The target is an IrrE N-terminal-like domain-containing protein.

Target sequence: MLDPRNEAQKVLSRLWCDSQFPVDPVTICKSLGLEVVEMALPDKVSGALIKEAGVDPVIVLHQDDHLNRKRFSCAHELGHYISRIESDNTDKEYEYIDLRGPSASTGEDEEEVFANQFAANLLMPNEEVKRLHRKKVAHFEMAIHFGVSVEALKYKLNALELL

Starting antibody Fv: VH: QVQLQQSGPRLVRPSQTLSLTCAISGDSVTNKQAAWNWIRQSPSRGLEWLGYTFLSLSWRNDYAVSVKSRITVNPDTSRNQFTLQLNSVTPEDTALYYCARGNVLGPPKYWGQGTLVTVSS VL: QSALTQPASVSGSPGQSITISCTGTSSDVMKHIGVSWYQQHPDKAPKVLLYYVSNRASGVSSRFSGSKSGNTASLTISGLQAEDQADYHCSSLNSSFQTVFGGGTKLTVL

Modelled complex:
């Protein structure tokens, strides 16, 4: 059973290596051999991870999304990839298609819960969030520091019981 | 099917450098999803992970604290192999040495046959 | 020093089930990340049996199963056979995400 916080910490330790913020999920994906592309998508689709047999996986982002949304979407799809490569055969076909709105990402699907928690922990590592909180950095400045929305930051602060 | 074939000397004198080679077939040392490990085994210490190398945007290494000051793991892309160099050896470095391939985020999975290295005068 | 504790030896009779434990010795050894199990016959390289606690490697008998509770992982071998006599090693990750091994367990089939 994968722990999304531990997986995010392992990825940062092995593939990011610097305490640089914001964390760049596109760079991390490239270091793993993933391709990340942006394209026009149906309005109901926010991102995808697609794997065909014999082909490297591709993360697809909606070209019109705000930069912070693209960053979170990229980290989310990376989470799906991480759970796949740590299970068994990575050459099997699969796809994850993420939809916008209440039905796009429910907290009830274990795979989607993992991917969301992985993304949050990748972009907003606990130690850095706590460091900035102890320094009383304003929430909007913290959100800029991590390259996330204030909404995502507040969700993370609540999860750490720092609200 | 990944196969790892080890080679290198079996006797090394104290203070010299231990050098071992691991040849790879069925995979490439530049596979970005693989990490190339060295592990050793002795009766007193059991299995001991020494370090690895892998290719991300550039070649990266990580080494166990116990050997960090003396170890180097290098890829050789032209020969599709990777090497271990352990400097300033002592008799405590006498062990059976293994190379192993794992996923870059996972444990060692495919192991070589092992090379028993004795460090003595 | 091993960050993972295994019993030095276990024994069982053919047909029995046995369990080998692997317990983290500090809070720095993660208690639910990527535990792997290796079988090692004399004069052979270790062979992965299980990875990620309970996933069997290709070609490994379903008689080998894994579980984890808290800071302890367990390898269970059911229907014990003579060829199961070997050394068994667990591994996990330390707080720096480096591989660490347990001290090993010698299984004797009586």
């Amino acid at each position: 059973m994968l722990d999304p916080r531990n997986e995010a910490q392992k990825v940062l330790s092995r593939l990011w290596c610097d305490s640089q913020f914001p964390v760049d999920p596109v760079t991390i994906c490239k270091s793993l051999g993933l391709e990340v592309v942006e394209m026009a998508l149906p309005d109901k689709v926010s991102g995808a991870l697609i794997k065909e047999a014999g082909v490297d996986p591709v993360i697809v982002l909606h070209q019109d999304d705000h930069l912070n949304r693209k960053r979170f979407s990229c980290a989310h799809e990376l989470g799906h990839y991480i759970s796949r490569i740590e299970s068994d055969n990575t050459d099997k076909e699969y796809e994850y298609i993420d939809l916008r709105g209440p039905s796009a990402s429910t907290g009830e699907d274990e795979e989607e819960v993992f991917a969301n928690q992985f993304a949050a922990n990748l972009l907003m590592p606990n130690e850095e969030v706590k460091r900035l909180h102890r320094k009383k950095v304003a929430h909007f400045e913290m959100a800029i520091h991590f390259g996330v929305s204030v909404e995502a930051l507040k969700y993370k602060l609540n999860a750490l019981e720092l609200l | 099917q990944v196969q790892l074939q080890q080679s290198g000397p079996r006797l090394v004198r104290p203070s010299q450098t231990l050098s071992l080679t691991c040849a790879i077939s069925g995979d490439s040392v530049t596979n970005k999803q693989a990490a190339w490990n060295w592990i050793r085994q002795s009766p007193s210490r059991g299995l001991e992970w020494l370090g690895y190398t892998f290719l991300s945007l550039s070649w990266r290494n990580d080494y166990a604290v116990s050997v960090k000051s003396r170890i180097t793991v290098n890829p050789d892309t032209s020969r599709n192999q990777f090497t271990l160099q352990l400097n300033s050896v002592t008799p405590e470095d006498t062990a059976l040495y293994y190379c192993a391939r794992g996923n870059v985020l996972g444990p060692p999975k495919y192991w070589g046959q092992g090379t028993l290295v004795t460090v003595s005068s | 020093q091993s960050a993972l504790t295994q019993p030095a030896s276990v024994s069982g009779s053919p047909g029995q089930s046995i369990t080998i434990s692997c317990t983290g010795t500090s809070s720095d050894v993660m208690k639910h990340i990527g535990v792997s199990w290796y079988q090692q016959h004399p004069d052979k390289a270790p062979k992965v049996l299980l990875y990620y606690v309970s996933n069997r490697a290709s070609g490994v008998s379903s008689r080998f199963s894994g579980s984890k509770s808290g800071n302890t992982a367990s390898l269970t071998i059911s229907g014990l056979q003579a060829e199961d006599q070997a050394d068994y090693h667990c591994s996990s990750l330390n707080s720096s995400f480096q591989t660490v091994f347990g001290g090993g367990t010698k299984l004797t089939v009586l």

All structures and binding effects here come from computation, not from measurement.

## Candidate 1: L:p.Tyr51Ser

Should L:p.Tyr51Ser be adopted, the target is predicted to be held far more weakly than by the starting design. (H: and L: mark the binder's heavy and light chains, each numbered sequentially; unprefixed residues are the target's.) Although it is a framework residue, L:Tyr51 hydrogen-bonds to the Ser87 backbone and rests against Ser87 and Asp88. With serine, the complex cannot be modelled reliably. Serine keeps a hydroxyl but probably lacks the ring's reach and surface. The starting design remains the running best.

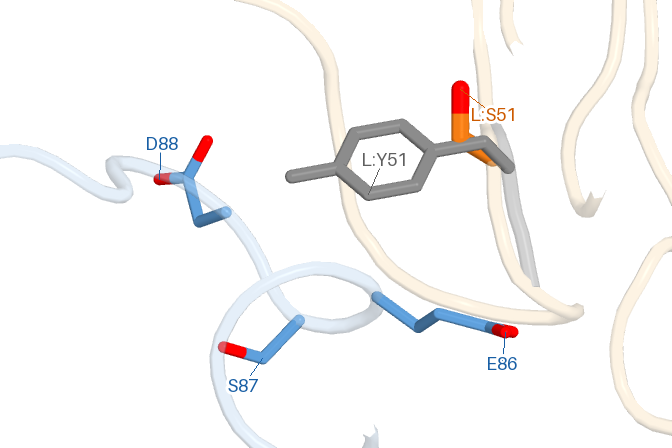
L:p.Tyr51Ser overlaid on the earlier pose, with the old side chain in gray, the new one in orange and target residues Glu86, Ser87 and Asp88 in blue. Each close-up shows one of several predicted models, with close polar atoms joined by dashes; the discussion ignores those that don't recur across predictions.

## Candidate 2: H:p.Ser56Gly

The computed effect of H:p.Ser56Gly on binding is favorable. In CDR-H2, H:Ser56 sits against helical Ser31, which glycine only grazes. Reduced contact does not itself explain a gain, but dropping the side chain may relieve crowding or let the loop bend more comfortably. The swap is carried forward.

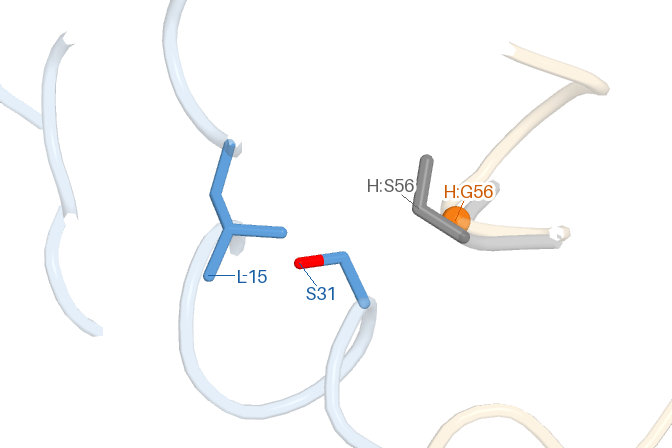
H:p.Ser56Gly with Leu15 and Ser31.

## Candidate 3: H:p.Val104Tyr

Consider H:p.Val104Tyr. Relative to the running best, predicted affinity is sharply lowered. H:Val104, in CDR-H3, hydrogen-bonds to Arg14 through its backbone, and the variant has no dependable binding geometry. Tyrosine offers the same backbone atoms, so its bulk may be what keeps the loop from seating. Valine stays.

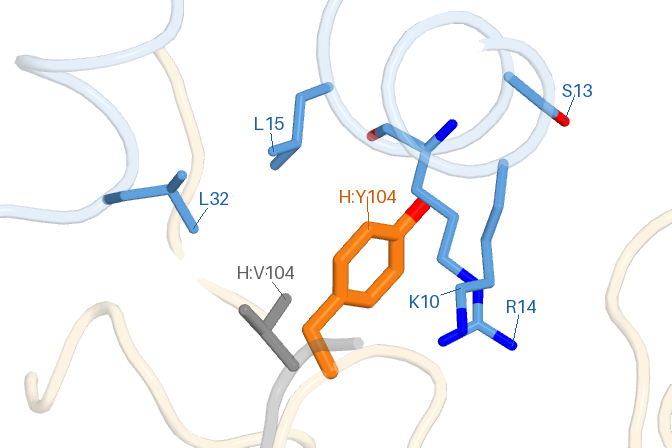
H:p.Val104Tyr overlaid on the earlier pose, with Lys10, Ser13, Arg14, Leu15 and Leu32.

## Candidate 4: H:p.Tyr52Arg

The short version for H:p.Tyr52Arg: much worse binding is expected. H:Tyr52, in CDR-H2, lies against Arg14 and hydrogen-bonds to it. The variant cannot be placed on the target with confidence, plausibly because a ring well suited to a positive neighbor gives way to a charge that repels it. The swap is dropped.

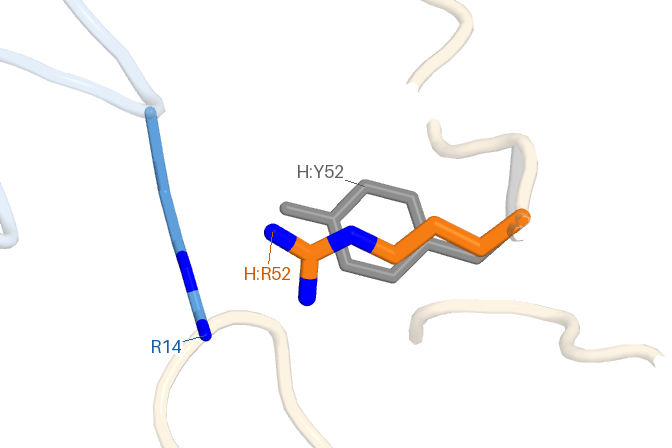
H:p.Tyr52Arg overlaid on the earlier pose, with Arg14.

## Candidate 5: H:p.Gly56Glu

With H:p.Gly56Glu, the binder is modelled as far looser than the running best. Glycine's faint contact with Ser31 gives way to an uncertain complex. Since glycine also outperforms serine, this CDR-H2 position probably has little room for a side chain, particularly a long, charged one. Glycine is retained.

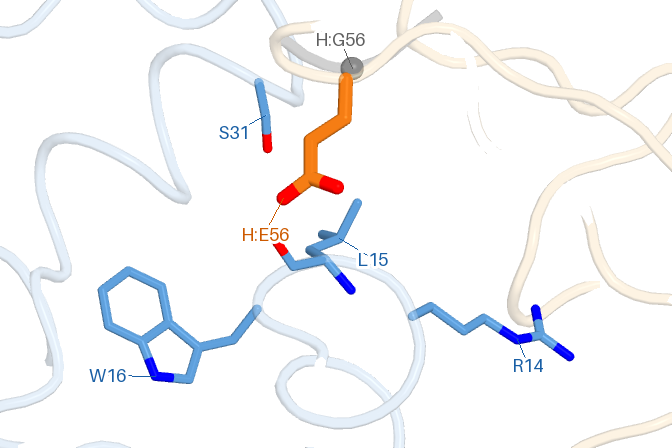
H:p.Gly56Glu overlaid on the earlier pose, with Arg14, Leu15, Trp16 and Ser31.

## Candidate 6: H:p.Gln33Asp

Versus the running best, the H:p.Gln33Asp variant is predicted to be much the weaker binder. H:Gln33, in CDR-H1, hydrogen-bonds to Tyr81, whereas aspartate yields no trustworthy arrangement. The shorter side chain may fall short of the tyrosine, and it brings a charge that is costly to shield from water. Glutamine stays.

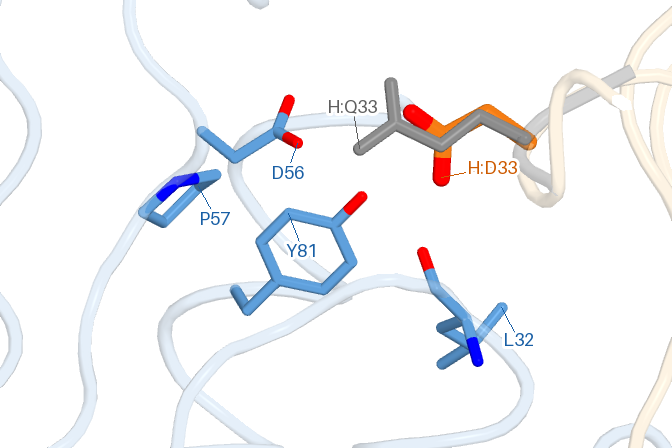
H:p.Gln33Asp overlaid on the earlier pose, with Leu32, Asp56, Pro57 and Tyr81.

## Candidate 7: L:p.Ile33Asn

Should L:p.Ile33Asn be adopted, the target is expected to be held more tightly. In CDR-L1, L:Ile33 leans on Leu2, while asparagine only brushes Met1 and Asn6. These contacts do not account for the gain, though a small polar group may sit more easily beside the target's N-terminal loop. This candidate becomes the running best.

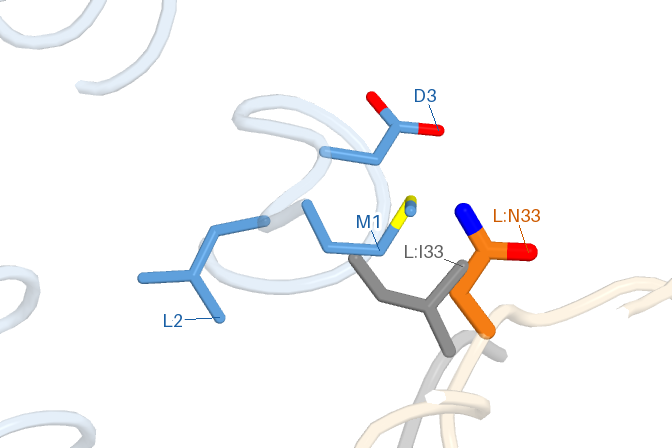
L:p.Ile33Asn with Met1, Leu2 and Asp3.

## Candidate 8: H:p.Leu57Phe

The predicted effect of H:p.Leu57Phe on binding is strongly detrimental. H:Leu57, in CDR-H2, fits against Lys30 and Ser31. Phenylalanine hardly reaches Ser31, and H:Lys32 loses its hydrogen bond to the Lys30 backbone. The rigid ring seems to fit this helix poorly and to unsettle a nearby contact. Leucine is kept.

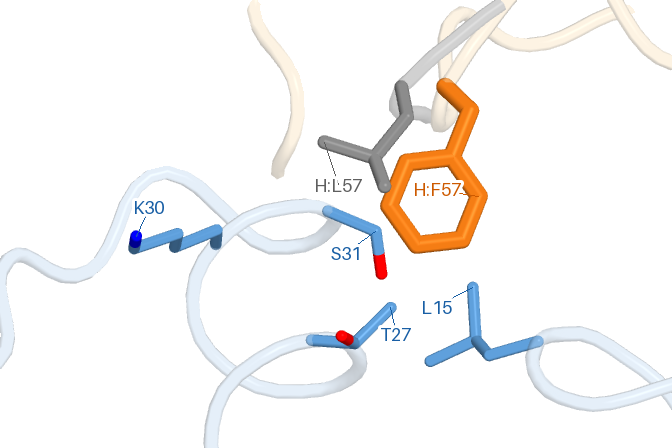
H:p.Leu57Phe with Leu15, Thr27, Lys30 and Ser31.

## Candidate 9: H:p.Gly106Pro

Consider H:p.Gly106Pro. Computed affinity falls far below that of the running best. H:Gly106 makes only glancing contact with Arg14, yet proline leaves the binding mode unresolved. Its constrained backbone may reshape CDR-H3, where the preceding residues bond to the target through their own backbones. Glycine stays.

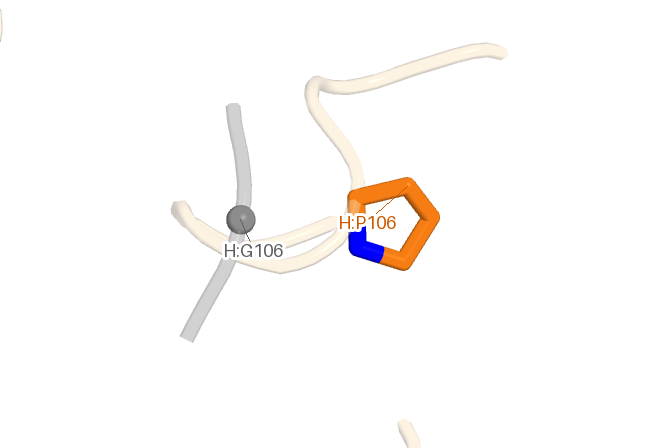
H:p.Gly106Pro overlaid on the earlier pose, with no target residue near enough to draw.

## Candidate 10: L:p.Asn33Thr

The short version for L:p.Asn33Thr: about the same predicted binding. Asparagine skims Met1 and Asn6, and threonine skims Asp3 and Asn6. Both are small and polar, which may matter more at this CDR-L1 position than any particular contact. The running best keeps asparagine.

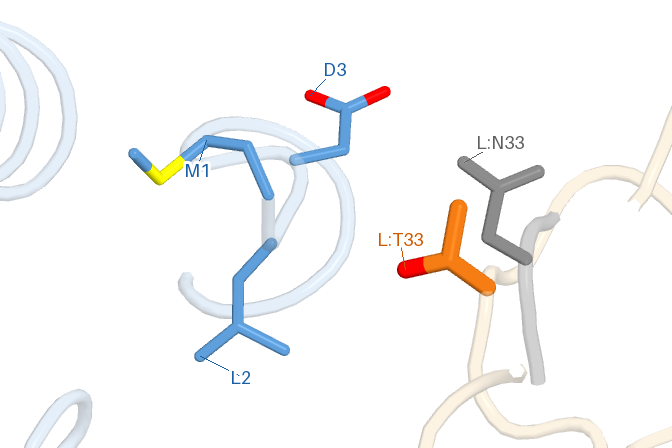
L:p.Asn33Thr with Met1, Leu2 and Asp3.

## Candidate 11: H:p.Leu105Lys

H:p.Leu105Lys gives a binder computed to be far looser than the running best. In CDR-H3, H:Leu105 nestles against Lys10 and Val11, and its backbone hydrogen-bonds to Lys10. No convincing complex emerges with lysine, which would put a charge into a hydrophobic contact beside the like-charged Lys10. The swap is set aside.

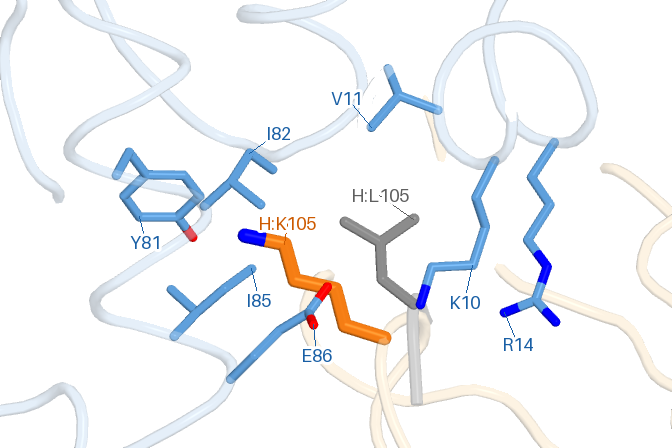
H:p.Leu105Lys overlaid on the earlier pose, with target residues including Lys10, Val11, Ile82 and Ile85.

## Candidate 12: L:p.Phe97Gly

Versus the running best, the L:p.Phe97Gly variant is expected to be a far weaker binder. L:Phe97, in CDR-L3, spreads over Gln9, Lys10 and Ser13, and its backbone hydrogen-bonds to Arg14. With glycine, the binder's placement is uncertain. Removing the ring probably sacrifices broad packing along the helix and may slacken the loop. Phenylalanine stays.

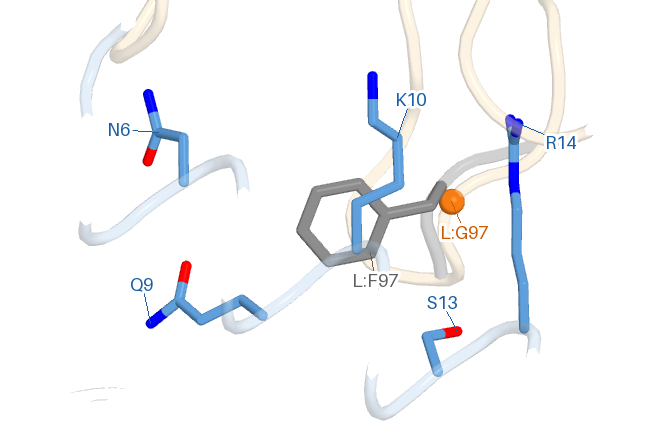
L:p.Phe97Gly overlaid on the earlier pose, with Asn6, Gln9, Lys10, Ser13 and Arg14.

## Candidate 13: H:p.Leu57Trp

Should H:p.Leu57Trp be adopted, the modelled hold on the target becomes much weaker. Tryptophan trades leucine's contacts with Lys30 and Ser31 for packing against Thr27. Elsewhere, L:Asn33 gains a hydrogen bond to the Met1 backbone, but H:Lys32 loses its bond to the Lys30 backbone and its contact with Leu32. As with phenylalanine, an aromatic side chain appears too bulky for this CDR-H2 site. Leucine remains.

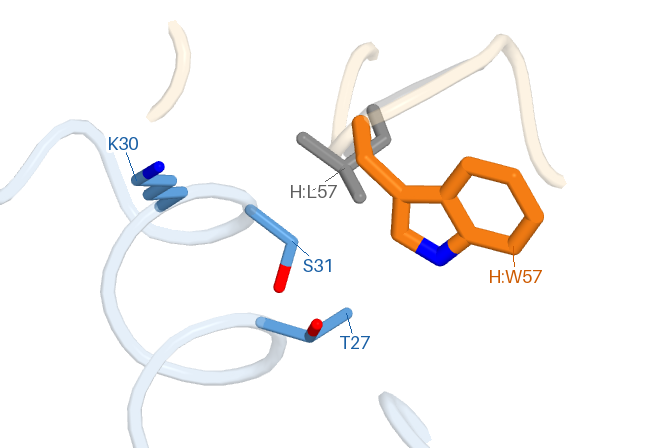
H:p.Leu57Trp with Thr27, Lys30 and Ser31.

## Candidate 14: L:p.Phe97Val

The computed effect of L:p.Phe97Val on binding is severely detrimental. Where phenylalanine covers Gln9, Lys10 and Ser13, valine gives no reliable structure from which to read contacts. Taken with the glycine result, this suggests that the ring's size and shape matter, and that hydrophobicity alone is insufficient. The running best is unchanged.

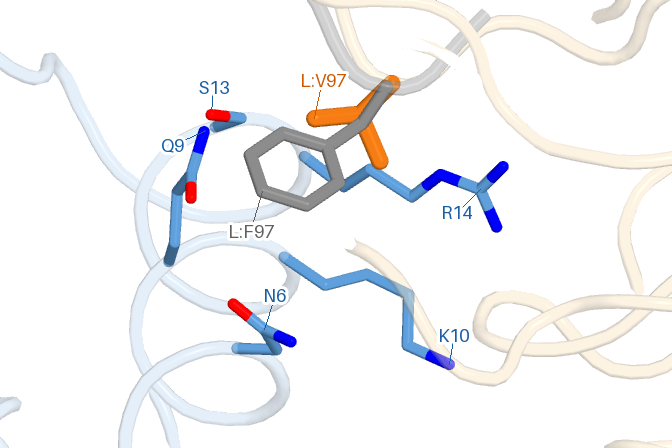
L:p.Phe97Val with Asn6, Gln9, Lys10, Ser13 and Arg14.

## Candidate 15: L:p.Asn33Phe

Consider L:p.Asn33Phe. Relative to the running best, predicted affinity is greatly lowered. Phenylalanine presses on Asn6, which asparagine only brushes, and L:His32 now hydrogen-bonds to Asn6 through its backbone instead of its side chain. Both isoleucine and phenylalanine make closer contact here yet fare worse than asparagine, so hydrophobic bulk may disturb how CDR-L1 sits. Asparagine stays.

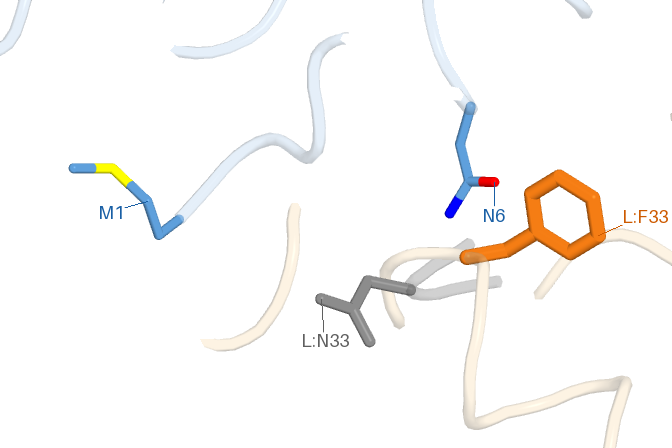
L:p.Asn33Phe with Met1 and Asn6.

## Candidate 16: H:p.Leu105Glu

The short version for H:p.Leu105Glu: far worse binding is predicted. Leucine's fit against Lys10 and Val11 gives way to a poorly defined complex, even though glutamate could in principle pair with Lys10. With either charge faring badly, this position probably needs nonpolar packing. Leucine is retained.

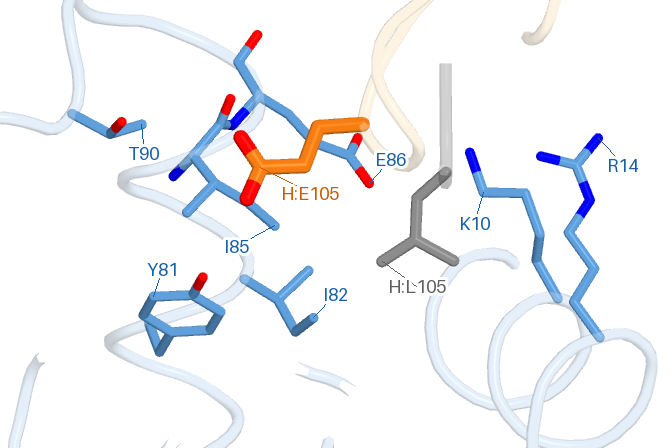
H:p.Leu105Glu overlaid on the earlier pose, with target residues including Lys10, Arg14, Ile82 and Ile85.

## Candidate 17: L:p.Gly34Asp

With L:p.Gly34Asp, the binder is modelled as tighter than the running best. L:Gly34, in CDR-L1, has no consistent target contact. Aspartate forms a salt bridge with Lys10 and a hydrogen bond to Asn6, while H:Asn103 gains contact with Ile85. These additions apparently outweigh the like charge of nearby Glu7. The swap is carried forward.

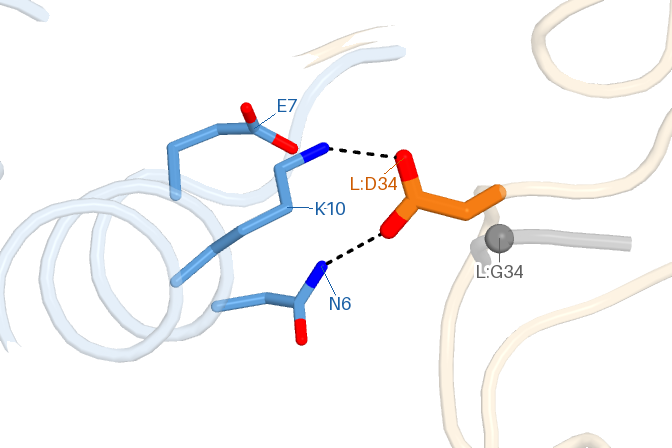
L:p.Gly34Asp with Asn6, Glu7 and Lys10.

## The overall best

The best design is H:p.Ser56Gly/L:p.Ile33Asn/L:p.Gly34Asp. It is predicted to bind far better than the start, and its interface is modelled with confidence.

Final sequence: VH: QVQLQQSGPRLVRPSQTLSLTCAISGDSVTNKQAAWNWIRQSPSRGLEWLGYTFLGLSWRNDYAVSVKSRITVNPDTSRNQFTLQLNSVTPEDTALYYCARGNVLGPPKYWGQGTLVTVSS VL: QSALTQPASVSGSPGQSITISCTGTSSDVMKHNDVSWYQQHPDKAPKVLLYYVSNRASGVSSRFSGSKSGNTASLTISGLQAEDQADYHCSSLNSSFQTVFGGGTKLTVL

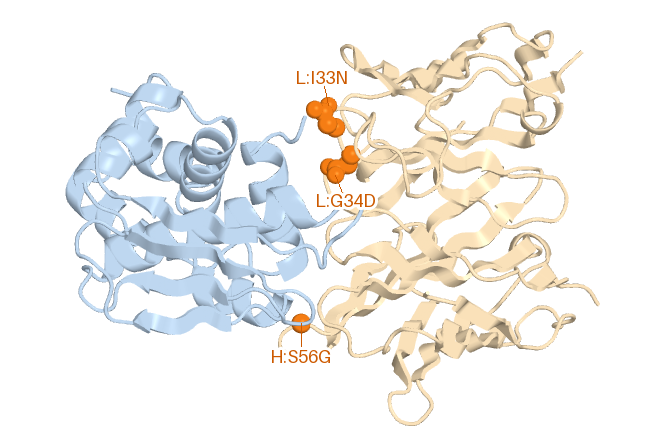
The whole final complex, with the target in pale blue, the binder in pale orange and the side chains that differ from the start as orange spheres.

## What this target wants

The predictions favor a binder centered on the helix that runs from Asn6 to Leu15. Around Lys10, they favor nonpolar leucine at H:105, a broad aromatic ring at L:97 and aspartate at L:34 to meet the charge. Arg14 is held by H:Tyr52 and the backbones of H:Val104 and L:Phe97, an arrangement that seems to need a compact residue at H:104 and backbone freedom at H:106.

Around that center, they favor glutamine at H:33 for Tyr81, leucine at H:57 for Lys30 and Ser31, and tyrosine at L:51 for the loop from Glu86 to Asp88, where its final partner is Glu86. Less contact appears preferable at H:56, best as glycine, and at L:33, best small and polar. Other contact residues, including H:Phe54, H:Arg60 and L:Tyr52, are never varied, so their preferences remain open.

The predictions argue against shrinking the rings at L:51 and L:97, adding aromatic bulk at H:57, H:104 or L:33, and placing proline at H:106. The charged swaps at H:33, H:52, H:56 and H:105 also fare badly. The added charge that is predicted to help reaches an opposite charge from a position with no steady contact to lose.